# Recognizing a Helical Face on a STAS Domain: A Minibinder Case Study

## The target and its site

The target is a STAS domain-containing protein from a Vulcanimicrobiota bacterium; the sequence used here may be one domain of a longer chain. STAS domains are small folds best known from bacterial regulatory proteins and anion transporters.

Target sequence: MKTKTTKVQIFASDLLDIERDEARIDAIVDRHTERVVVDIAELSILDVGRMRSLVALLRRSRAHGIEFSVRTSHDEVRRQLALTGLDRILEIDGDSAA

The site lies mostly on helical residues. V48, M51, V55, A56 and L58 offer a nonpolar surface, continued by L83, L86 and I89, with T84 and Q80 adding polar character. Around this greasy center sit several arginines: R20, R52, R59, R62 and R88. E19, next to R20 in a loop, is an exception to the positive charge.

The binder is an 86-residue minibinder.

Starting design: MGFFLLLALLSDSLLEKLYDYIENGDPSPEEAFDKFLELIAEELNVEKDSDYMKEKRKEFKKAGKDEYNEFKKDVRELIKEIKKRQ

This is the structural model for those sequences.
Amino acid sequence: MKTKTTKVQIFASDLLDIERDEARIDAIVDRHTERVVVDIAELSILDVGRMRSLVALLRRSRAHGIEFSVRTSHDEVRRQLALTGLDRILEIDGDSAA
Amino acid sequence: MGFFLLLALLSDSLLEKLYDYIENGDPSPEEAFDKFLELIAEELNVEKDSDYMKEKRKEFKKAGKDEYNEFKKDVRELIKEIKKRQ
Repeated sequence: MKTKTTKVQIFASDLLDIERDEARIDAIVDRHTERVVVDIAELSILDVGRMRSLVALLRRSRAHGIEFSVRTSHDEVRRQLALTGLDRILEIDGDSAA
Repeated sequence: MGFFLLLALLSDSLLEKLYDYIENGDPSPEEAFDKFLELIAEELNVEKDSDYMKEKRKEFKKAGKDEYNEFKKDVRELIKEIKKRQ
């Protein structure tokens, strides 16, 4: 059992405490992490604090070459990500209609 | 115009740089938005001439005097919130 490929899933409630917590970010983005998925499908709107935490995780994941995506279900959240242009920088799993 | 959400992209330190630039330099709207875009590019590690930056620059060109006043107000509000958090 040499290498374990891992996908770390972060939910909306987890985002509230991350933006300034380097230890939490280090725990999420470790050397065995291949993909980080931030699942905010439950959110009907993306608040500023969660947005800042999302960017902090994105920056750390990109610095380590780790795949990063966001799962959404509400149109307003997708619109917010499009307005910031983050939809052009990160993968959005916007298949809520499926 | 969603300036508030775009301003949220900046780390505390870059947002403070933007705030100082606006308050100490009294820049024109164009100068202020150019500085903001520069800081976004730094934060997200994207090229200044990238398609992302060109699109944002195009969006900001549509901003008039009222939008710029709202932008400055949003910067001040976010700085105020950051100071509360310590």

Its helix 1 lays F4, L5, L6, A8 and L9 against the target's nonpolar residues and T84. D12 forms salt bridges with target R20 and R52, and E43 forms one with R59. Y52 and K56, on helix 4, hydrogen-bond through their side chains to the target backbone at T84 and L83. R85, near the binder's end, pairs with E19 but also sits close to R20 and R52.

Structures and outcomes alike are computed, not measured, so the effects below are plausible predictions that still await a test. Each mutant is compared with the reference, meaning the best-ranked design up to that point.

## E38→D

The first mutation, E38→D, shortens an acidic side chain on the binder's helix 3. The mutant ranks lower than the starting design, which stays the reference. E38 has no steady contact with the target, and the model finds no dependable placement for D38. The charge is unchanged and only the length differs, so the contacts do not explain the result.

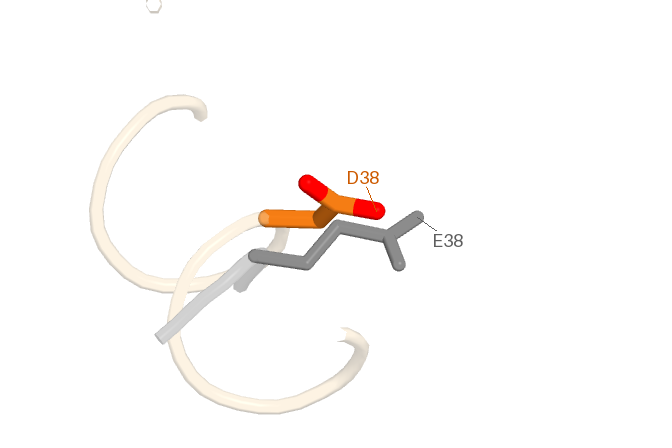
E38→D on the binder, with the old side chain gray and the new one orange; no target residue is close enough to be drawn in blue. Each close-up shows one of several predicted models, with close polar atoms joined by dashes; the text counts only contacts that most of the models share.

## F4→W + E55→T

Here F4→W enlarges an aromatic residue on helix 1, while E55→T removes a negative charge on helix 4. Together they are predicted to be damaging, and the reference is unchanged. In the reference, F4 packs against target V48 and E55 makes only slight contact with R88. Neither replacement settles into a reliable position. The bulkier tryptophan may fit poorly beside V48, and threonine cannot offer R88 a charge, but the two effects cannot be separated.

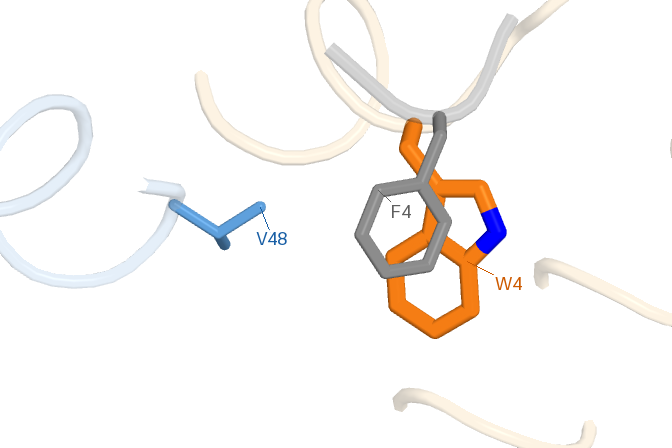
F4→W beside target residue V48.

## L5→I + L9→T

Both mutations fall on helix 1: L5→I exchanges one nonpolar side chain for another, and L9→T brings in a smaller, more polar one. The mutant is expected to bind more weakly, so the reference stands. L5 packs on target M51 and Q80, and L9 on M51, T84 and L86; the model places neither new side chain with confidence. A likely contributor is the loss of nonpolar bulk at position 9, though L5→I may matter too.

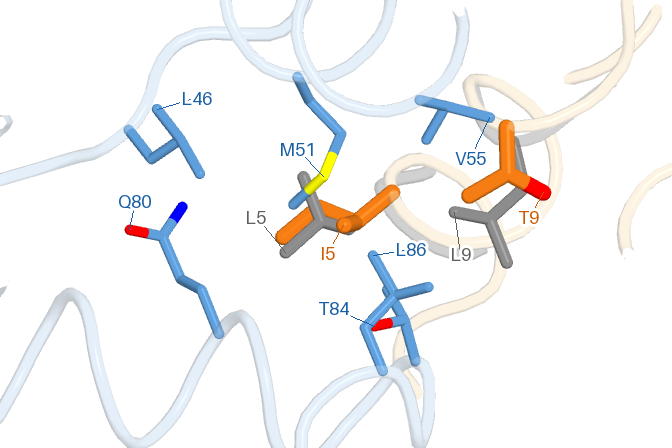
L5→I and L9→T near target residues M51, Q80, T84 and L86.

## V46→L

V46→L lengthens a nonpolar side chain in the loop after helix 3. This mutant ranks higher and becomes the new reference, carrying L46 forward. V46 only grazes target I89, whereas L46 packs against it. The gain comes despite losses elsewhere: L9 and K56 no longer pack on T84, nor L44 on I89. The larger side chain probably suits I89 because it buries more nonpolar surface there.

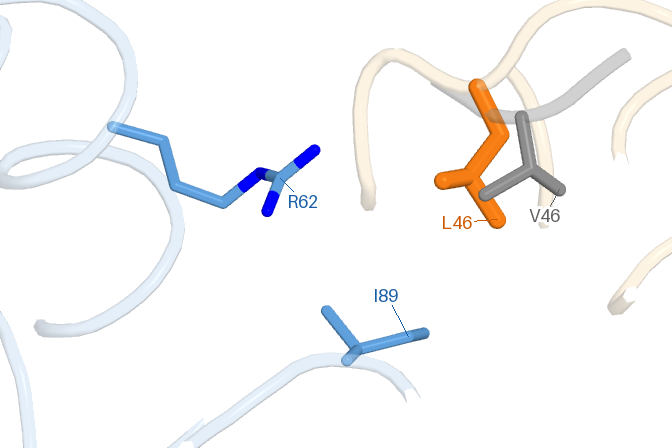
V46→L near target residues R62 and I89.

## S11→E

S11→E puts a negative charge in the loop between helices 1 and 2, close to target arginines. It is nonetheless predicted to hurt, and the reference keeps S11. The serine lightly touches R52; the glutamate lightly touches R52 and R59 without forming a salt bridge to either. Nearby, A8 gains a backbone hydrogen bond to R52 but gives up its packing on M51. That lost nonpolar contact may contribute, though the contacts account for the result only in part.

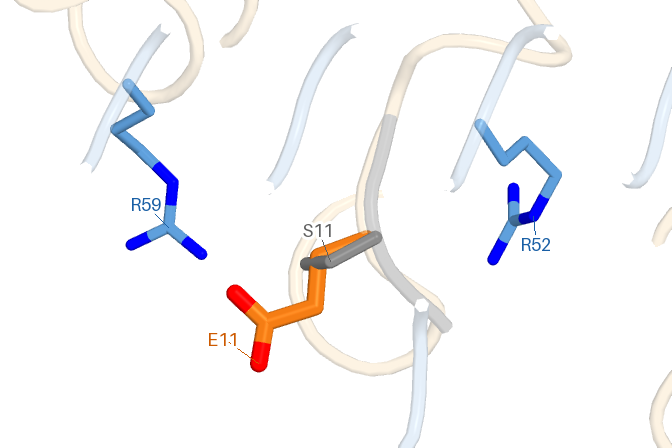
S11→E near target residues R52 and R59.

## L9→M + L78→W

L9→M swaps leucine for a longer, flexible nonpolar side chain on helix 1, and L78→W places a large aromatic on helix 5. The pair is predicted to be advantageous, and both mutations enter the reference. L9 packs on target L86 alone, while M9 reaches V55, T84 and L86. L78 merely brushes V48 and R52, while W78 packs on both. L5 also gains packing on T84, and L44 on L58. Broader nonpolar contact is a reasonable explanation, but the credit cannot be divided between the two mutations.

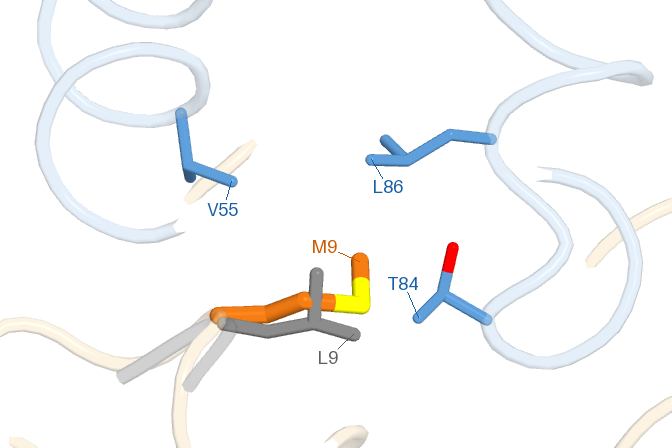
L9→M near target residues V55, T84 and L86.

## E43→M

E43→M replaces a charged side chain on helix 3 with a nonpolar one. The mutant ranks about level with the reference, which is kept as it was. E43 packs on target R59 and forms a salt bridge with it. M43 gives up that bridge but packs on both V55 and R59, and its backbone hydrogen-bonds to R59. Elsewhere, L44 loses its packing on L58 and L46 its packing on I89. The new nonpolar contact with V55 may roughly offset what is lost.

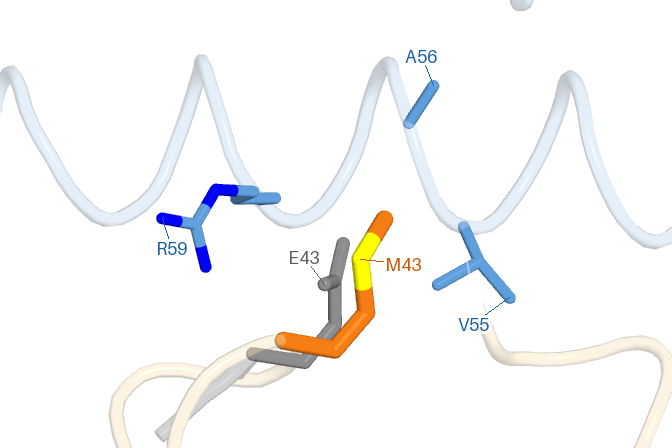
E43→M near target residues V55, A56 and R59.

## R85→K

R85→K keeps the positive charge on helix 5 but changes the group that carries it. The change is predicted to be tolerated, with no clear gain, so R85 stays in the reference. The arginine forms a salt bridge with target E19 while lying near the like-charged R20. The lysine only lightly touches E19, and the close approach to R20 is gone. A weaker attraction and a relieved repulsion may cancel out.

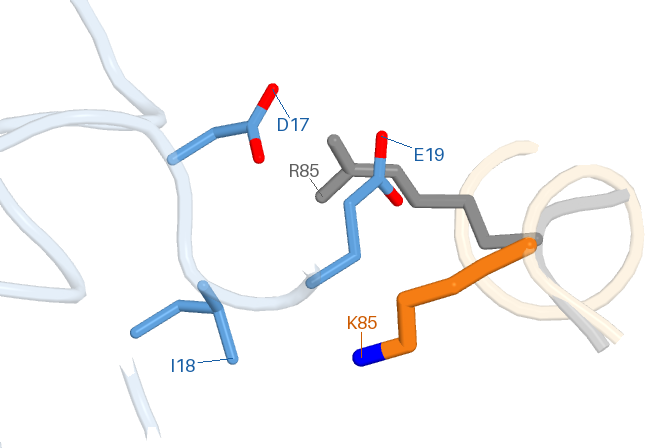
R85→K near target residues D17, I18 and E19.

## Y52→S

Y52→S cuts a large aromatic side chain on helix 4 down to a small polar one. It is expected to hurt, and the reference retains Y52. The tyrosine side chain hydrogen-bonds to the target backbone at T84, and it packs on G85 and I89. Serine loses all of these and packs on R88 instead; L5 picks up a contact with V48. Serine is probably too small to replace the tyrosine's combination of nonpolar surface and hydrogen bonding.

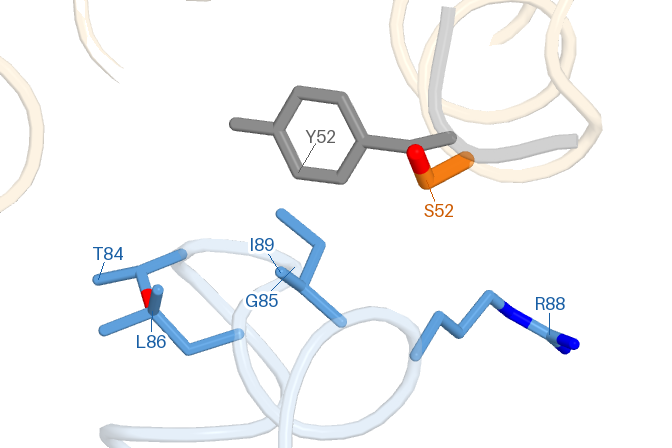
Y52→S near target residues T84, G85, R88 and I89.

## A8→D + W78→F

A8→D introduces a charge on helix 1, and W78→F trades one aromatic for a smaller one on helix 5. The mutant ranks far lower, leaving the reference with A8 and W78. A8 lightly touches target V48, M51 and R52, while W78 packs on V48 and R52. The model gives no trustworthy position for either new residue. A charged aspartate is likely a poor neighbor for V48 and M51, but the share owed to W78→F remains unknown.

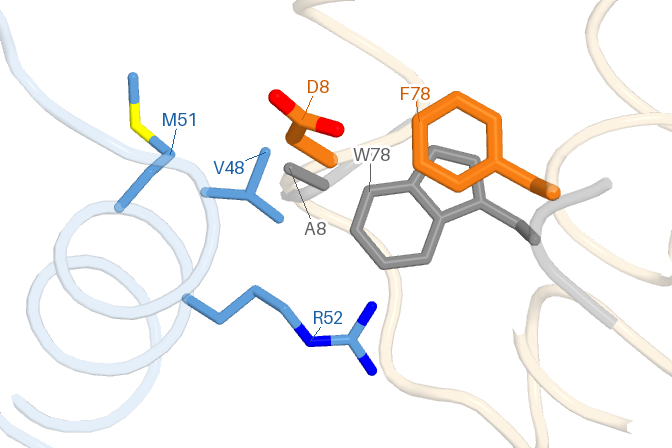
A8→D and W78→F near target residues V48, M51 and R52.

## D12→W

D12→W replaces an acidic side chain at the start of helix 2 with a large aromatic. The mutant is predicted to bind more weakly, and D12 remains in the reference. D12 makes a salt bridge with target R52; W12 still packs on that arginine but has no negative charge to pair with it. The lost charge pairing is the probable reason, since contact with R52 is otherwise maintained.

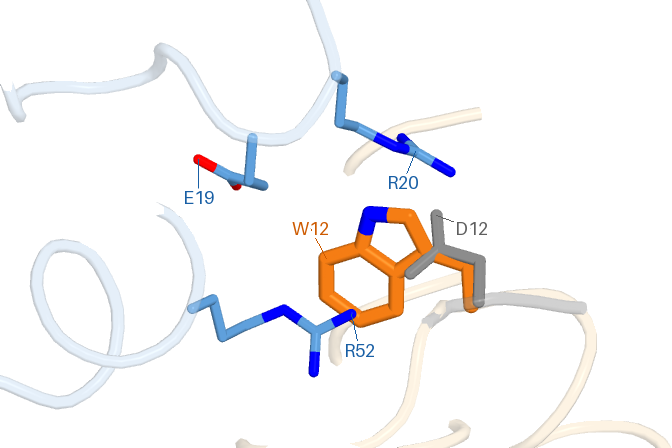
D12→W near target residues E19, R20 and R52.

## E43→Y

E43→Y returns to position 43 on helix 3, this time with an aromatic side chain. This mutant ranks far higher than the reference and replaces it, so Y43 is carried forward. The salt bridge between E43 and target R59 disappears. In its place, Y43 packs on V55 and R59 and its backbone hydrogen-bonds to R59, while L44 gains packing on V55. M43 makes the same direct contacts without a clear benefit, so the contacts alone do not explain the size of this gain. The aromatic ring, which can suit both a nonpolar valine and a positively charged arginine, may make the difference.

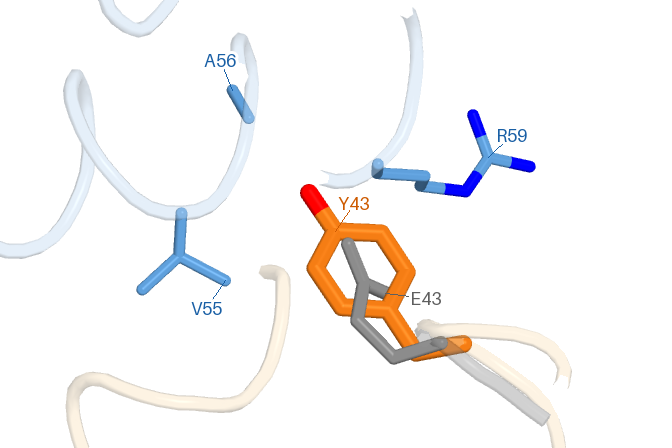
E43→Y near target residues V55, A56 and R59.

## M9→K + K56→E

M9→K puts a positive charge on helix 1, and K56→E reverses the charge on helix 4. Together they are predicted to be severely damaging, and neither is kept. M9 packs on target T84 and L86; K9 still packs on L86, and its side chain hydrogen-bonds to the backbone of T84. K56 loses its own hydrogen bond to the backbone of L83 and its packing on T84, while E56 forms a salt bridge with R88. Y52 also loses its hydrogen bond at T84. Placing a charge in a largely nonpolar area probably costs more than the new polar contacts return, though the two mutations cannot be judged separately.

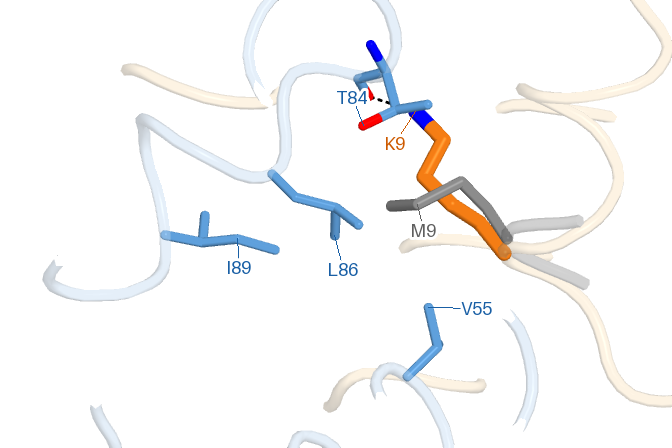
M9→K near target residues V55, T84, L86 and I89.

## R85→S

R85→S removes the positive charge at position 85 on helix 5. The mutant performs about as well as the reference, which keeps its arginine. R85 forms a salt bridge with target E19 and packs on R20, yet it also crowds the like charges of R20 and R52. S85 makes a hydrogen bond to R20 instead. As with lysine, the lost attraction may be balanced by relief from repulsion.

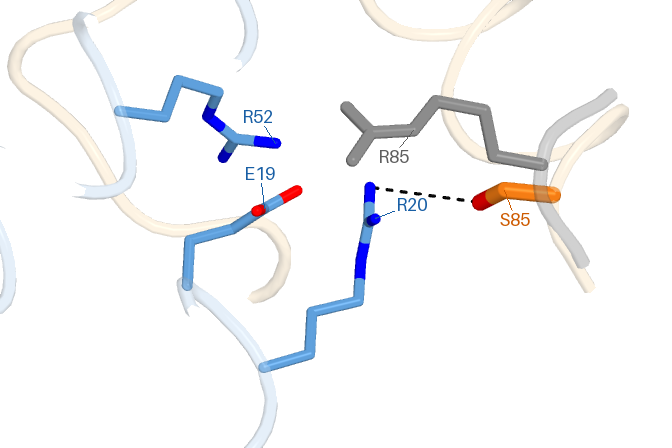
R85→S near target residues E19, R20 and R52.

## M9→A

M9→A trims the helix 1 methionine to a single methyl group, with no other change. It ranks far lower, and M9 stays in the reference. The methionine packs on target T84 and L86, whereas A9 packs only on V55. Alanine is nonpolar too, so size is the likely issue: it is too short to fill the same space.

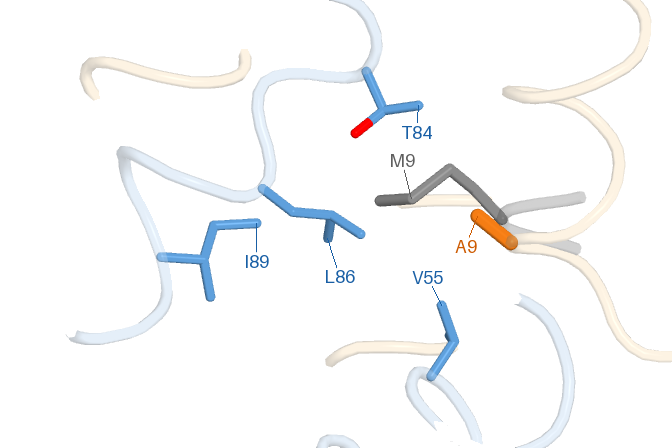
M9→A near target residues V55, T84, L86 and I89.

## D12→E + K56→R

Both mutations preserve charge: D12→E lengthens an acid on helix 2, and K56→R changes the basic group on helix 4. The mutant is nevertheless expected to bind more weakly, so D12 and K56 remain. D12 has salt bridges with target R20 and R52; E12 keeps only the one with R20, packs on R52, and lies near the like-charged E19. R56 hydrogen-bonds to the backbone of T84 rather than L83 and loses its packing on T84. R85 gains a salt bridge with D17, while E55 no longer packs on R88. The longer acid may be less well matched to this site, but K56→R could also be responsible.

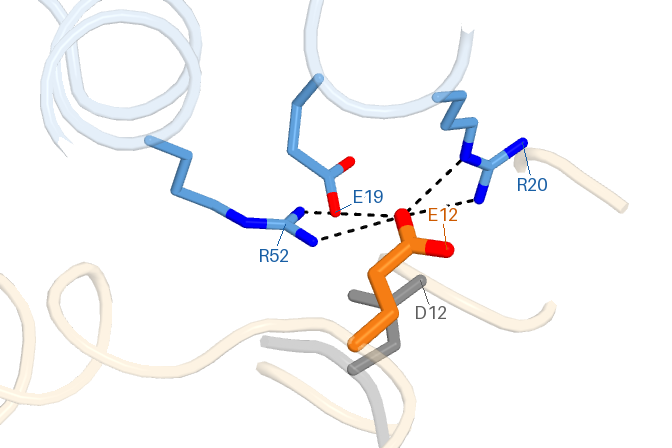
D12→E near target residues E19, R20 and R52.

## The best design

The best design is the E43→Y mutant, which carries V46→L, L9→M, L78→W and E43→Y relative to the starting design. It is predicted to rank far higher than that start.

Final design: MGFFLLLAMLSDSLLEKLYDYIENGDPSPEEAFDKFLELIAEYLNLEKDSDYMKEKRKEFKKAGKDEYNEFKKDVREWIKEIKKRQ

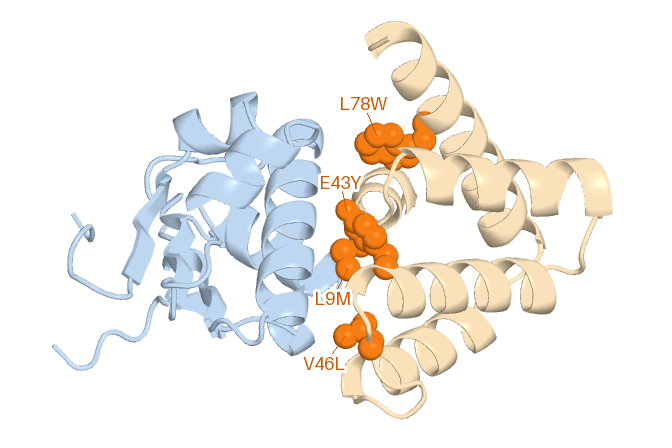
The whole final complex, with the target pale blue, the binder pale orange, and the side chains that differ from the start shown as orange spheres.

## What this target wants from a binder

The predictions favor a nonpolar helix 1 against V48, M51, T84 and L86. Position 9 gives the clearest lesson: it needs a long nonpolar side chain. Alanine alone is strongly damaging there, and threonine and lysine appear only in mutants that rank lower, each alongside another mutation. Methionine arrives in a favorable pair with W78, so its own contribution is not isolated.

Around the helical face, position 43 favors an aromatic that can lie against V55 and R59; tyrosine far outranks glutamate, while methionine merely matches it. Position 46 favors leucine over valine against I89. Position 52 calls for tyrosine, whose side chain both packs and hydrogen-bonds, rather than a small serine. A large aromatic at position 78 looks promising beside V48 and R52, but it has been tried only in combination.

Charge is best placed with care. An aspartate at position 12 suits R20 and R52, and an aromatic there is predicted to be worse. Yet a negative charge near arginines is not enough by itself, as S11→E shows. Lysine at position 56 appears worth keeping, although both of its replacements came with other mutations. Position 85 is permissive: arginine, lysine and serine rank about equally.

The main things to avoid are short or charged side chains where helix 1 meets the nonpolar surface, and the loss of the aspartate at position 12 that pairs with the target's arginines.